Fitting a nanobody to an SRPBCC family protein

A phenylalanine sits beside a tryptophan at the start of a hydrophobic helical stretch in our target, an SRPBCC family protein from Bacillales. That stretch forms one side of the site, and strands and loops bearing aromatic and charged residues form the other. Every structure here is computed, and each change in binding is a model's rating of the predicted interface rather than a measurement.

The target sequence: MKELGVYRFEEIIEVPIKDLFDYLNKDEHVLKWNSMIVENIYEGSEDDIGEGSIVTTVQKIDKKVYSFEAELIEYKPPYRATMKTKTKEGTSITRYRLTPVGNSTKLEVEASLIPSNWFYKILVKLTGWASKYVFDEQYKNFVTYVYEQENSIDEASNKNPQKEYMNS

The starting nanobody: EVQLQESGGGLVQAGGSLRLSCAASGSTSSIVVMGWYRQAPGKQREVVAVISDRGSTYYVDSVKGRFTISRDNAKNTVYLQMNSLKPEDTAVYYCNVIKLPGHFFEEWGKGTLVTVSS

Computed backbone of the complex, before any changes:
């Protein structure tokens, strides 16, 4: 089946690229901004991930818990990450692309689906508005989380810049 | 969780009409698609018609022009008007809803039997 675009997000976020990549991909952050994810289970540790790694993501949606196996088919920190997940509706592909813009970062997110059958292809087309709404809320929560973290860091360091180097 | 209650099935002669209804209750706020599927004896369950929360529809080719799907969003109810019924339409008809927080979640009714005699 042909790959269908489901969602695209693009925003310049006032955070350096390495920090933004960590906010987007590290569990210490992901589990806070993405309310659906309960845990991620790695083939080893999170620090060992790379291209070809499989992560089992455990999600709670409504009152039900689901597990999905996500394959990391592209992993080039801090610039790119691509996840491929098999679901009943098809193969879901999420592509993250980060580009430096001065001291800020342009984040591009592309979500797509290779439908498992012609009916799920029709459903993707029928649900585009609702899918956009759900994804827009998810990435709005991400952006809000990022700026909340940056404000907390700024507040901690603003009154004594030297204390920042002492590691508390 | 969504609870689905179908009604309107029964026995009808070829050329006749039936109207199916399905009311959704419970956790209905994220329902984006409602629809009807059917399963004839010895066959796999197949889609008949679906309708989005914005009124966009899809029909399987074998029922186009004969069946009409509609929904009342305020009542979370979907209807299937079945006209010009044929013996080939004989099946158990299932109500289905799709919720969309992240990926497709489907909830199913228990089904209602439609029998079309020749």
């Amino acid at each position: 089946m042909k790959e269908l675009g489901v969602y695209r997000f693009e925003e310049i976020i006032e955070v350096p690229i390495k920090d933004l990549f960590d906010y987007l991909n590290k569990d210490e952050h992901v589990l806070k901004w993405n309310s659906m994810i309960v845990e991620n289970i790695y083939e080893g540790s999170e620090d060992d991930i790379g291209e070809g790694s499989i992560v089992t993501t455990v999600q709670k949606i409504d009152k039900k818990v689901y597990s999905f196996e996500a394959e990391l088919i592209e992993y080039k920190p801090p610039y790119r990450a691509t996840m491929k997940t098999k679901t009943k509706e098809g193969t879901s592909i999420t592509r993250y692309r980060l580009t430096p813009v001065g001291n800020s970062t342009k984040l591009e997110v592309e979500a797509s689906l290779i439908p498992s059958n012609w009916f799920y292809k029709i459903l993707v087309k029928l649900t585009g508005w609702a899918s956009k709404y759900v994804f827009d809320e998810q990435y709005k929560n991400f952006v809000t989380y990022v700026y909340e973290q940056e404000n907390s860091i700024d507040e901690a360091s603003n009154k004594n810049p030297q204390k920042e180097y002492m590691n508390s | 969780e969504v609870q689905l209650q179908e009604s309107g099935g029964g026995l009808v002669q070829a050329g006749g009409s039936l109207r199916l209804s399905c009311a959704a209750s419970g956790s209905t706020s994220s329902i984006v698609v409602m629809g009807w599927y059917r399963q004839a004896p010895g066959k796999q369950r197949e889609v008949v018609a679906v309708i989005s929360d914005r009124g966009s529809t899809y029909y399987v080719d074998s029922v186009k022009g004969r069946f009409t799907i509609s929904r009342d969003n305020a009542k979370n109810t979907v209807y299937l008007q079945m006209n010009s019924l044929k013996p080939e339409d004989t099946a158990v008809y299932y109500c289905n809803v799709i919720k969309l927080p992240g990926h497709f979640f489907e909830e199913w009714g228990k089904g209602t039997l439609v029998t079309v005699s020749s």

Numbering is sequential along each chain and follows no antibody scheme. The phenylalanine is target Phe119, initially met by binder Tyr37, Val47 and Val50. CDR1 and CDR2 lie along the helical side, while CDR3 also reaches the strands and loops. Replacements always refer to the binder, and each candidate is compared with the parent, the best design so far.

We begin with p.Tyr58Phe + p.His103Gly, which leaves predicted affinity essentially unchanged, so the parent stays. In CDR2, Phe58 rests against target Trp118 and Ile122 just as tyrosine does, suggesting that the hydroxyl adds little. In CDR3, glycine gives up the histidine's contact with target Phe68, while binder Phe104 gains a backbone hydrogen bond to target Lys88. Losses and gains may cancel.

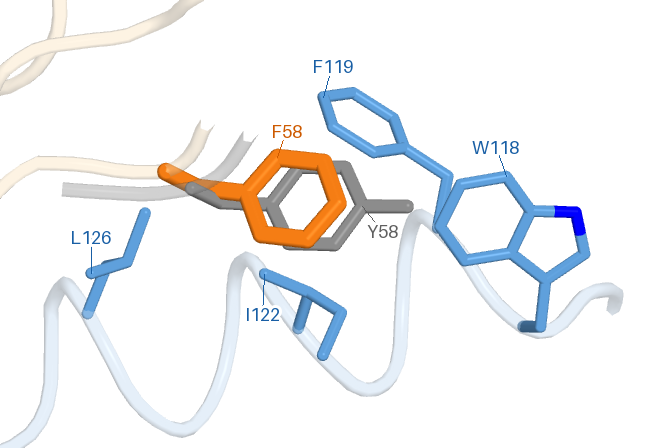
The p.Tyr58Phe replacement near target Trp118, Phe119 and Ile122, with the old side chain gray, the new one orange and target residues blue. Throughout, dashed lines are the polar contacts of just the one model drawn; the text counts only contacts that most of the models share.

With p.Arg54Trp + p.His103Lys + p.Glu106Tyr, the modelled interaction gets much weaker. In the parent, CDR2's Arg54 lies against target Trp129, His103 meets target Phe68, and CDR3's Glu106 forms a salt bridge with target Lys88 and a hydrogen bond with Tyr120. The candidate cannot be placed reliably, so we have no new contacts to read and cannot assign blame.

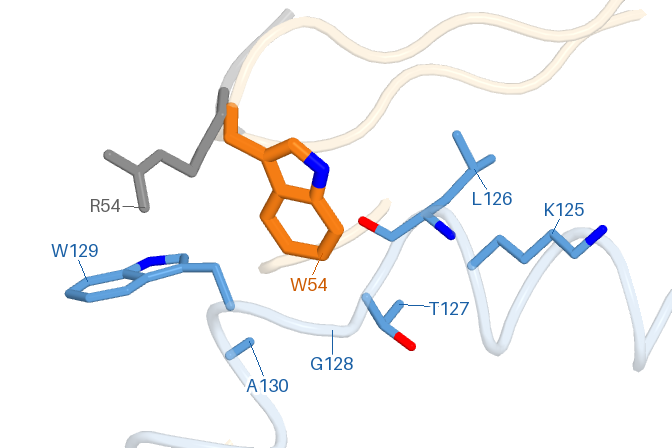
The p.Arg54Trp variant laid onto the earlier design's pose, near target Leu126, Thr127 and Trp129.

The candidate p.Val50Ser + p.Phe105Arg is far inferior by the score. Its position on the target is also uncertain. It removes hydrophobic side chains from both sides of the site: Val50 in CDR2 covers target Phe119, and Phe105 in CDR3 covers target Ile61 and Tyr66. Either polar substitute could be a poor match.

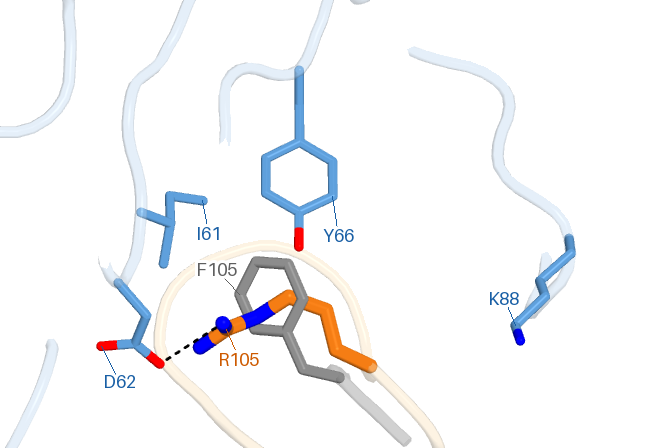
The p.Phe105Arg replacement with target Ile61, Asp62, Tyr66 and Lys88.

Predicted affinity decreases sharply with p.Lys99Asn alone. The parent's Lys99, in CDR3, forms a salt bridge with target Asp62, and the candidate has no dependable pose. Asparagine is shorter and uncharged, so we infer that this charge pair helps locate the loop.

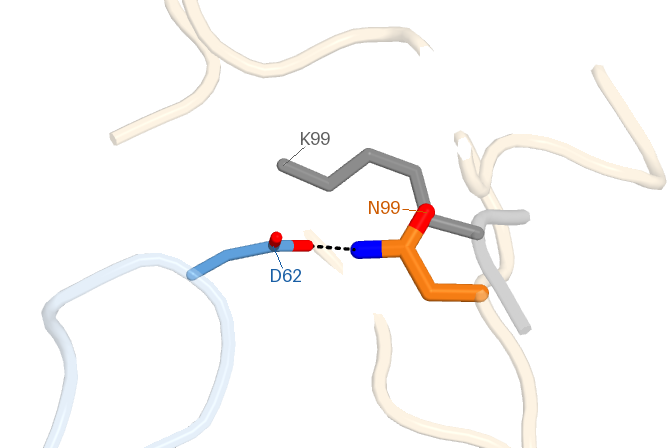
The p.Lys99Asn replacement beside target Asp62.

For p.Ser27Lys + p.Ser56Phe + p.Glu106Leu, the modelled interaction gets weaker. Position 27 in CDR1 only grazes target Asp62, before and after. Phe56 in CDR2 gains contact with target Trp129, but Leu106 loses the glutamate's bonds to target Lys88 and Tyr120 and finds no stable partner. The lost polar bonds may outweigh the new aromatic contact.

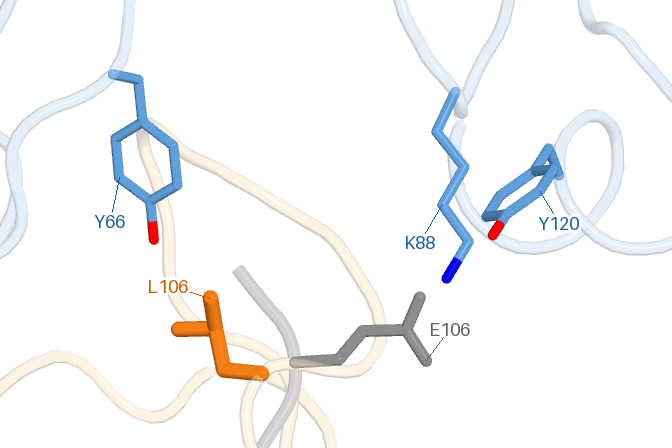
The p.Glu106Leu replacement with target Tyr66, Lys88 and Tyr120.

Next comes p.Asp53Thr, and predicted affinity increases, making this the new parent. Both side chains at this CDR2 position merely brush target Trp129. Elsewhere, binder Pro101 gains target Val134 while binder Leu100 loses target Ser131. Removing a charge near a hydrophobic surface may help, but the contacts do not explain the gain.

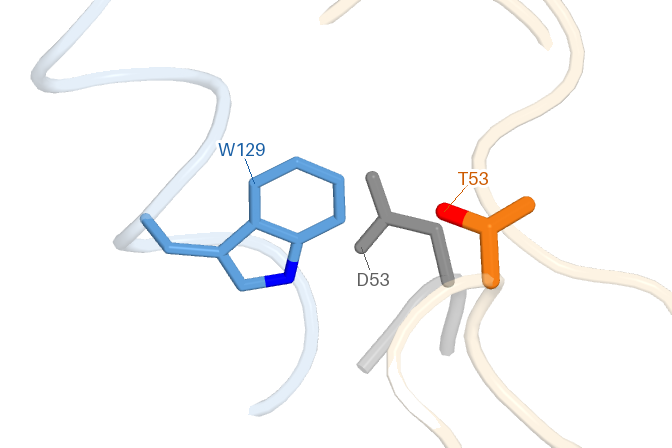
The p.Asp53Thr replacement near target Trp129.

On its own, p.Val50Ser makes the modelled interaction much weaker. Valine sits against target Phe119, whereas the smaller, polar serine hardly reaches it. Binder Phe104 also loses target Tyr120, and His103 loses a hydrogen bond to target Glu89. Hydrophobic cover for Phe119 appears important, and its loss could suffice to explain the earlier candidate containing Ser50.

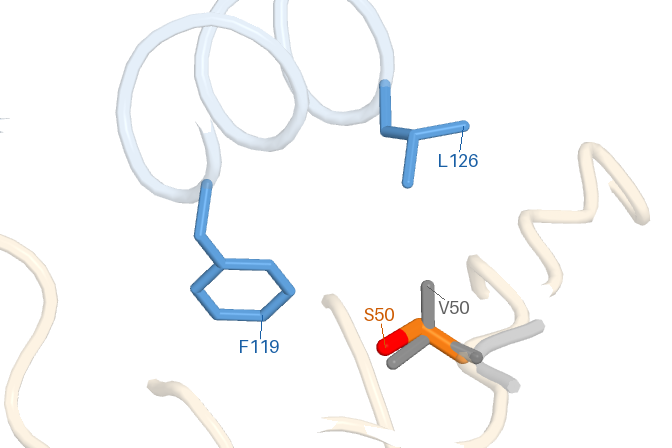
The p.Val50Ser replacement with target Phe119 and Leu126.

The pair p.Ser52Thr + p.Phe105Tyr is superior by the score and is carried forward. Position 52 in CDR2 stays at the fringe, near target Leu126. Tyr105 keeps the phenylalanine's contacts with target Ile61 and Tyr66 and extends to Phe68. Broader aromatic contact on the strands is a plausible reason, although neither replacement is tested alone.

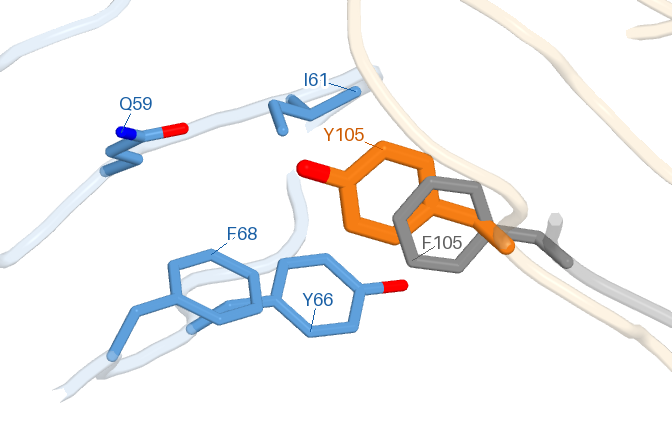
The p.Phe105Tyr replacement among target Gln59, Ile61, Tyr66 and Phe68.

Predicted affinity increases with p.Tyr58Ile + p.Phe104Tyr, and both enter the parent. Tyr58 touches target Phe119 and Ile122 at this stage; the branched isoleucine also engages Trp118, Leu123 and Leu126. In CDR3, Tyr104 keeps the ring's contacts with target Glu89, Tyr120 and Leu123 and adds hydrogen bonds to Thr127 and the backbone of Leu123 and Val124. Closer hydrophobic fit and a well-placed hydroxyl may both contribute.

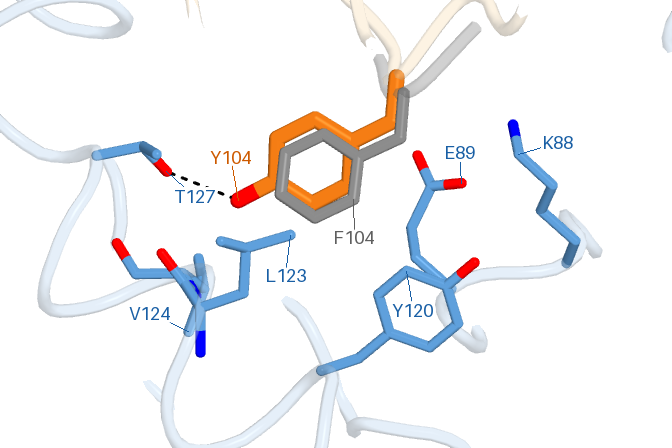
The p.Phe104Tyr replacement with target Glu89, Tyr120, Leu123, Val124 and Thr127.

Under p.Val50Ile + p.Gly102Thr + p.Tyr104Asp, predicted affinity decreases greatly. Ile50 retains target Phe119 and adds Leu123, while position 102 in CDR3 remains marginal. Asp104 abandons the helix for target Phe68, Thr87 and Lys88. Losing the ring and putting a negative charge near target Glu89 is a likely cost, though replacing glycine may also strain the loop.

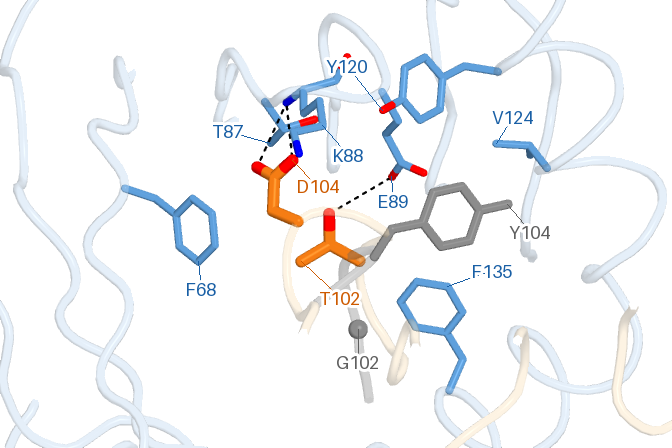
The p.Tyr104Asp and p.Gly102Thr replacements near target Phe68, Thr87, Lys88 and Glu89.

The modelled interaction gets stronger with p.Ser56Glu + p.Ile98Met + p.Pro101Arg, which becomes the parent. Glu56 touches target Leu126 as serine does, and CDR3's Arg101 keeps proline's contacts with target Met36 and Ile61. The clearest change is at CDR3 position 98, where isoleucine only skims target Leu123 but the longer, flexible methionine settles against both Leu123 and Phe119. Binder His103 also regains its hydrogen bond to target Glu89. The credit belongs to the set.

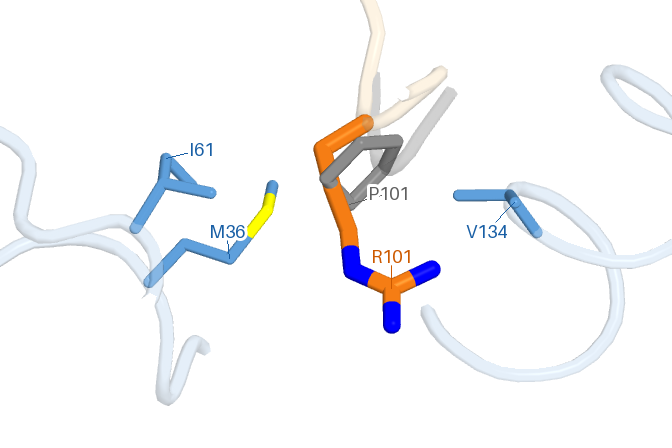
The p.Pro101Arg replacement with target Met36, Ile61 and Val134.

By the score, p.Thr53Val + p.Tyr104Ser is inferior. Val53 makes fuller contact with target Trp129 than threonine does. Ser104 hydrogen bonds to target Glu89 but loses Tyr120, Leu123 and Thr127, and binder Met98 slips off target Phe119. A hydroxyl without the ring apparently cannot span this gap.

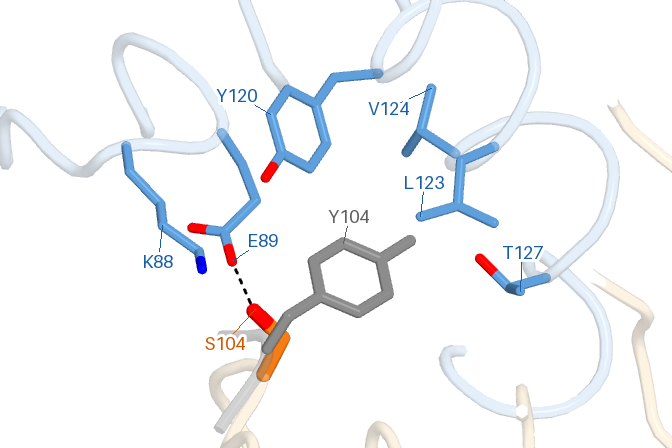
The p.Tyr104Ser replacement with target Glu89, Tyr120, Leu123 and Thr127.

A large decrease in predicted affinity follows p.Ile58Pro + p.Lys99Tyr + p.Tyr105Glu. The binder shifts on the target, and Pro58 meets target Trp129 and Tyr133 in place of the patch around Phe119. Tyr99 loses the salt bridge to target Asp62. Glu105 holds nothing consistently, giving up tyrosine's contacts with the strands and its hydrogen bond to target Gln59. With these anchors changed together, their costs cannot be separated.

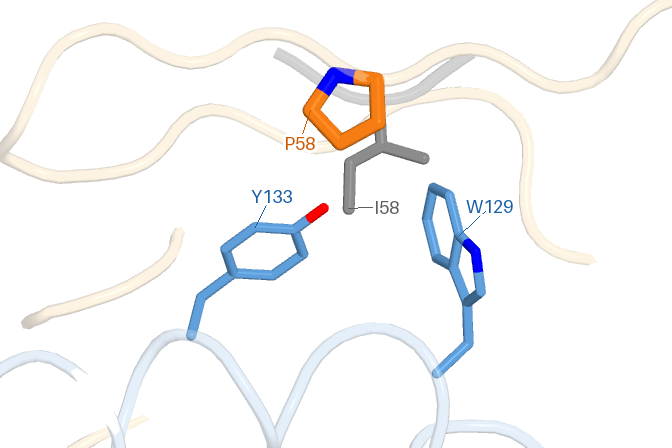
The p.Ile58Pro replacement near target Trp129 and Tyr133, with the old binder laid onto the new pose.

The combination p.Glu56Ala + p.Ile58Phe + p.Tyr104Phe gives a weaker modelled interaction. Ala56 scarcely reaches target Leu126, and Phe58 keeps target Trp118, Phe119 and Ile122 but loses Leu123 and Leu126. Phe104 still touches target Thr127 but cannot hydrogen bond to it. This suggests that hydrophobicity alone is not enough, and that shape and the hydroxyl may matter too.

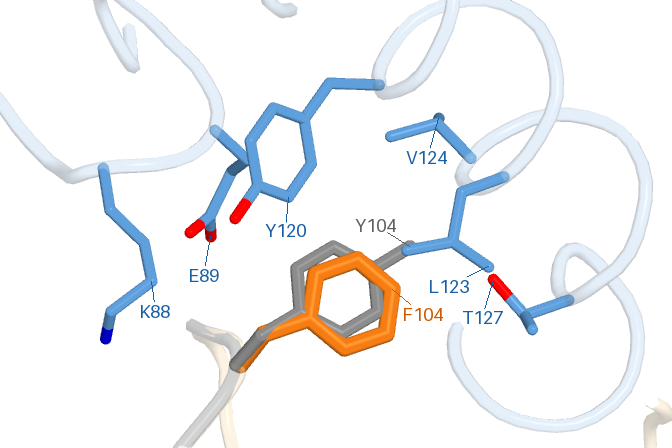
The p.Tyr104Phe replacement with target Glu89, Leu123 and Thr127.

With p.Val33Ser + p.Arg54Phe + p.Tyr104Gln, the candidate is far inferior by the score. In CDR1, Ser33 largely gives up valine's contact with target Leu123, while Phe54 meets target Trp129 as arginine does. Gln104 keeps none of tyrosine's contacts steadily. Leu123 thus loses cover from both CDR1 and CDR3, a probable source of the decline.

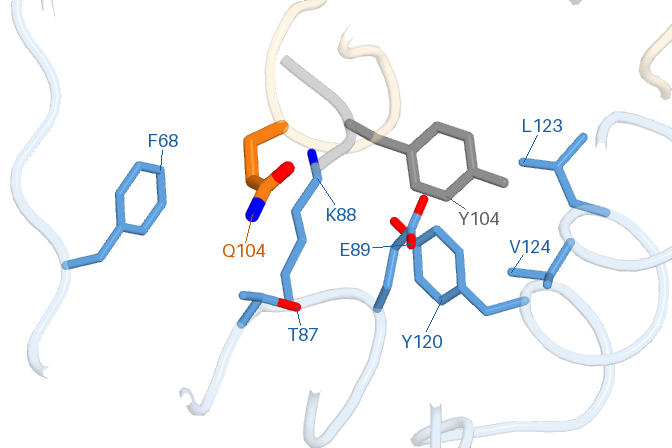
The p.Tyr104Gln replacement with target Lys88, Glu89, Tyr120 and Leu123.

Predicted affinity decreases for p.Thr52Asn + p.Arg54Met + p.His103Asn. Asn52 adds a hydrogen bond to the backbone of target Leu126, and Met54 retains target Trp129. Asn103 loosens histidine's contacts with target Phe68 and Thr87 and drops its hydrogen bond to Glu89. That may be the cost, but a candidate with glycine here held level against an earlier parent, so histidine is not shown to be essential.

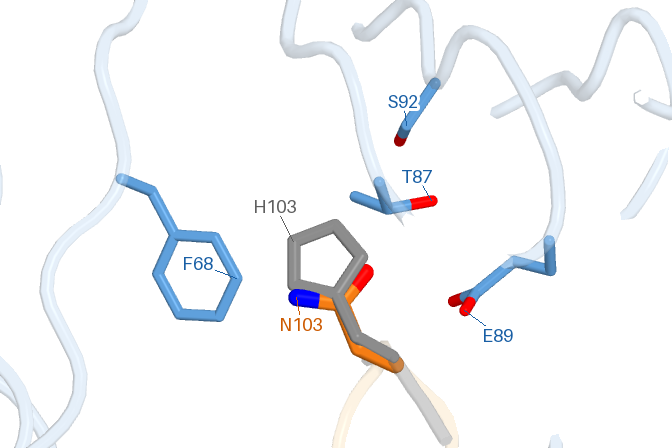
The p.His103Asn replacement with target Phe68, Thr87, Glu89 and Ser92.

The replacements p.Thr53Asp + p.Ile58Tyr restore starting residues, and the modelled interaction gets weaker. Asp53 now lies against target Trp129, while Tyr58 misses target Leu123 and Leu126, which isoleucine reaches. Binder Met98 also loses target Phe119. The result agrees with the earlier gains involving these positions, without telling us which matters more.

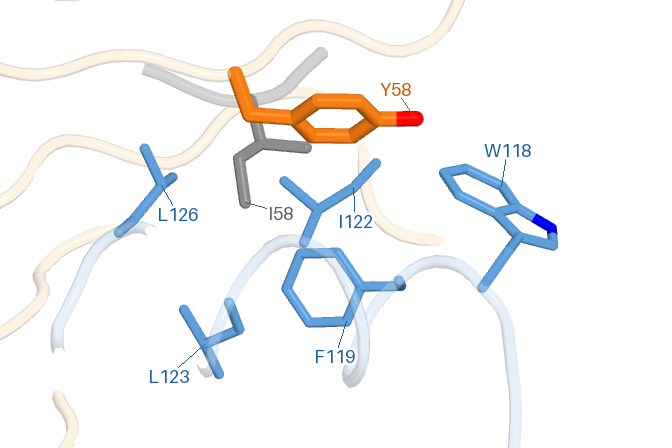
The p.Ile58Tyr replacement with target Trp118, Phe119, Ile122, Leu123 and Leu126.

The best design overall carries p.Ser52Thr + p.Asp53Thr + p.Ser56Glu + p.Tyr58Ile + p.Ile98Met + p.Pro101Arg + p.Phe104Tyr + p.Phe105Tyr. It is far superior to the start by the score, and its interface is predicted with confidence.

Its sequence: EVQLQESGGGLVQAGGSLRLSCAASGSTSSIVVMGWYRQAPGKQREVVAVITTRGETIYVDSVKGRFTISRDNAKNTVYLQMNSLKPEDTAVYYCNVMKLRGHYYEEWGKGTLVTVSS

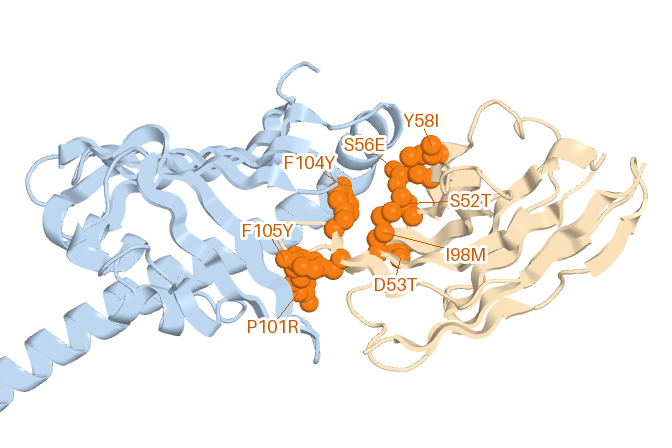
The whole final complex, with the target pale blue, the binder pale orange and side chains that differ from the start as orange spheres.

On the target's helical side, the predictions favor close hydrophobic cover for Phe119 and Leu123, supplied by binder Val33, Val47, Val50, Ile58 and Met98. At binder position 58 they lean toward a branched aliphatic side chain over a ring, and at 53 toward threonine over aspartate. In CDR3 they favor tyrosine at 104, linking target Glu89 to the helix, and tyrosine at 105, covering target Ile61, Tyr66 and Phe68. They also favor Lys99 opposite target Asp62 and, less certainly, His103 and Glu106 near target Glu89 and Lys88.

The clearest things to avoid, each tested alone, are serine at binder position 50 and asparagine at 99. Candidates that lose the ring at 104 or 105 are also consistently inferior by the score, though always with other replacements present, and added contact with target Trp129 never makes up for losses elsewhere.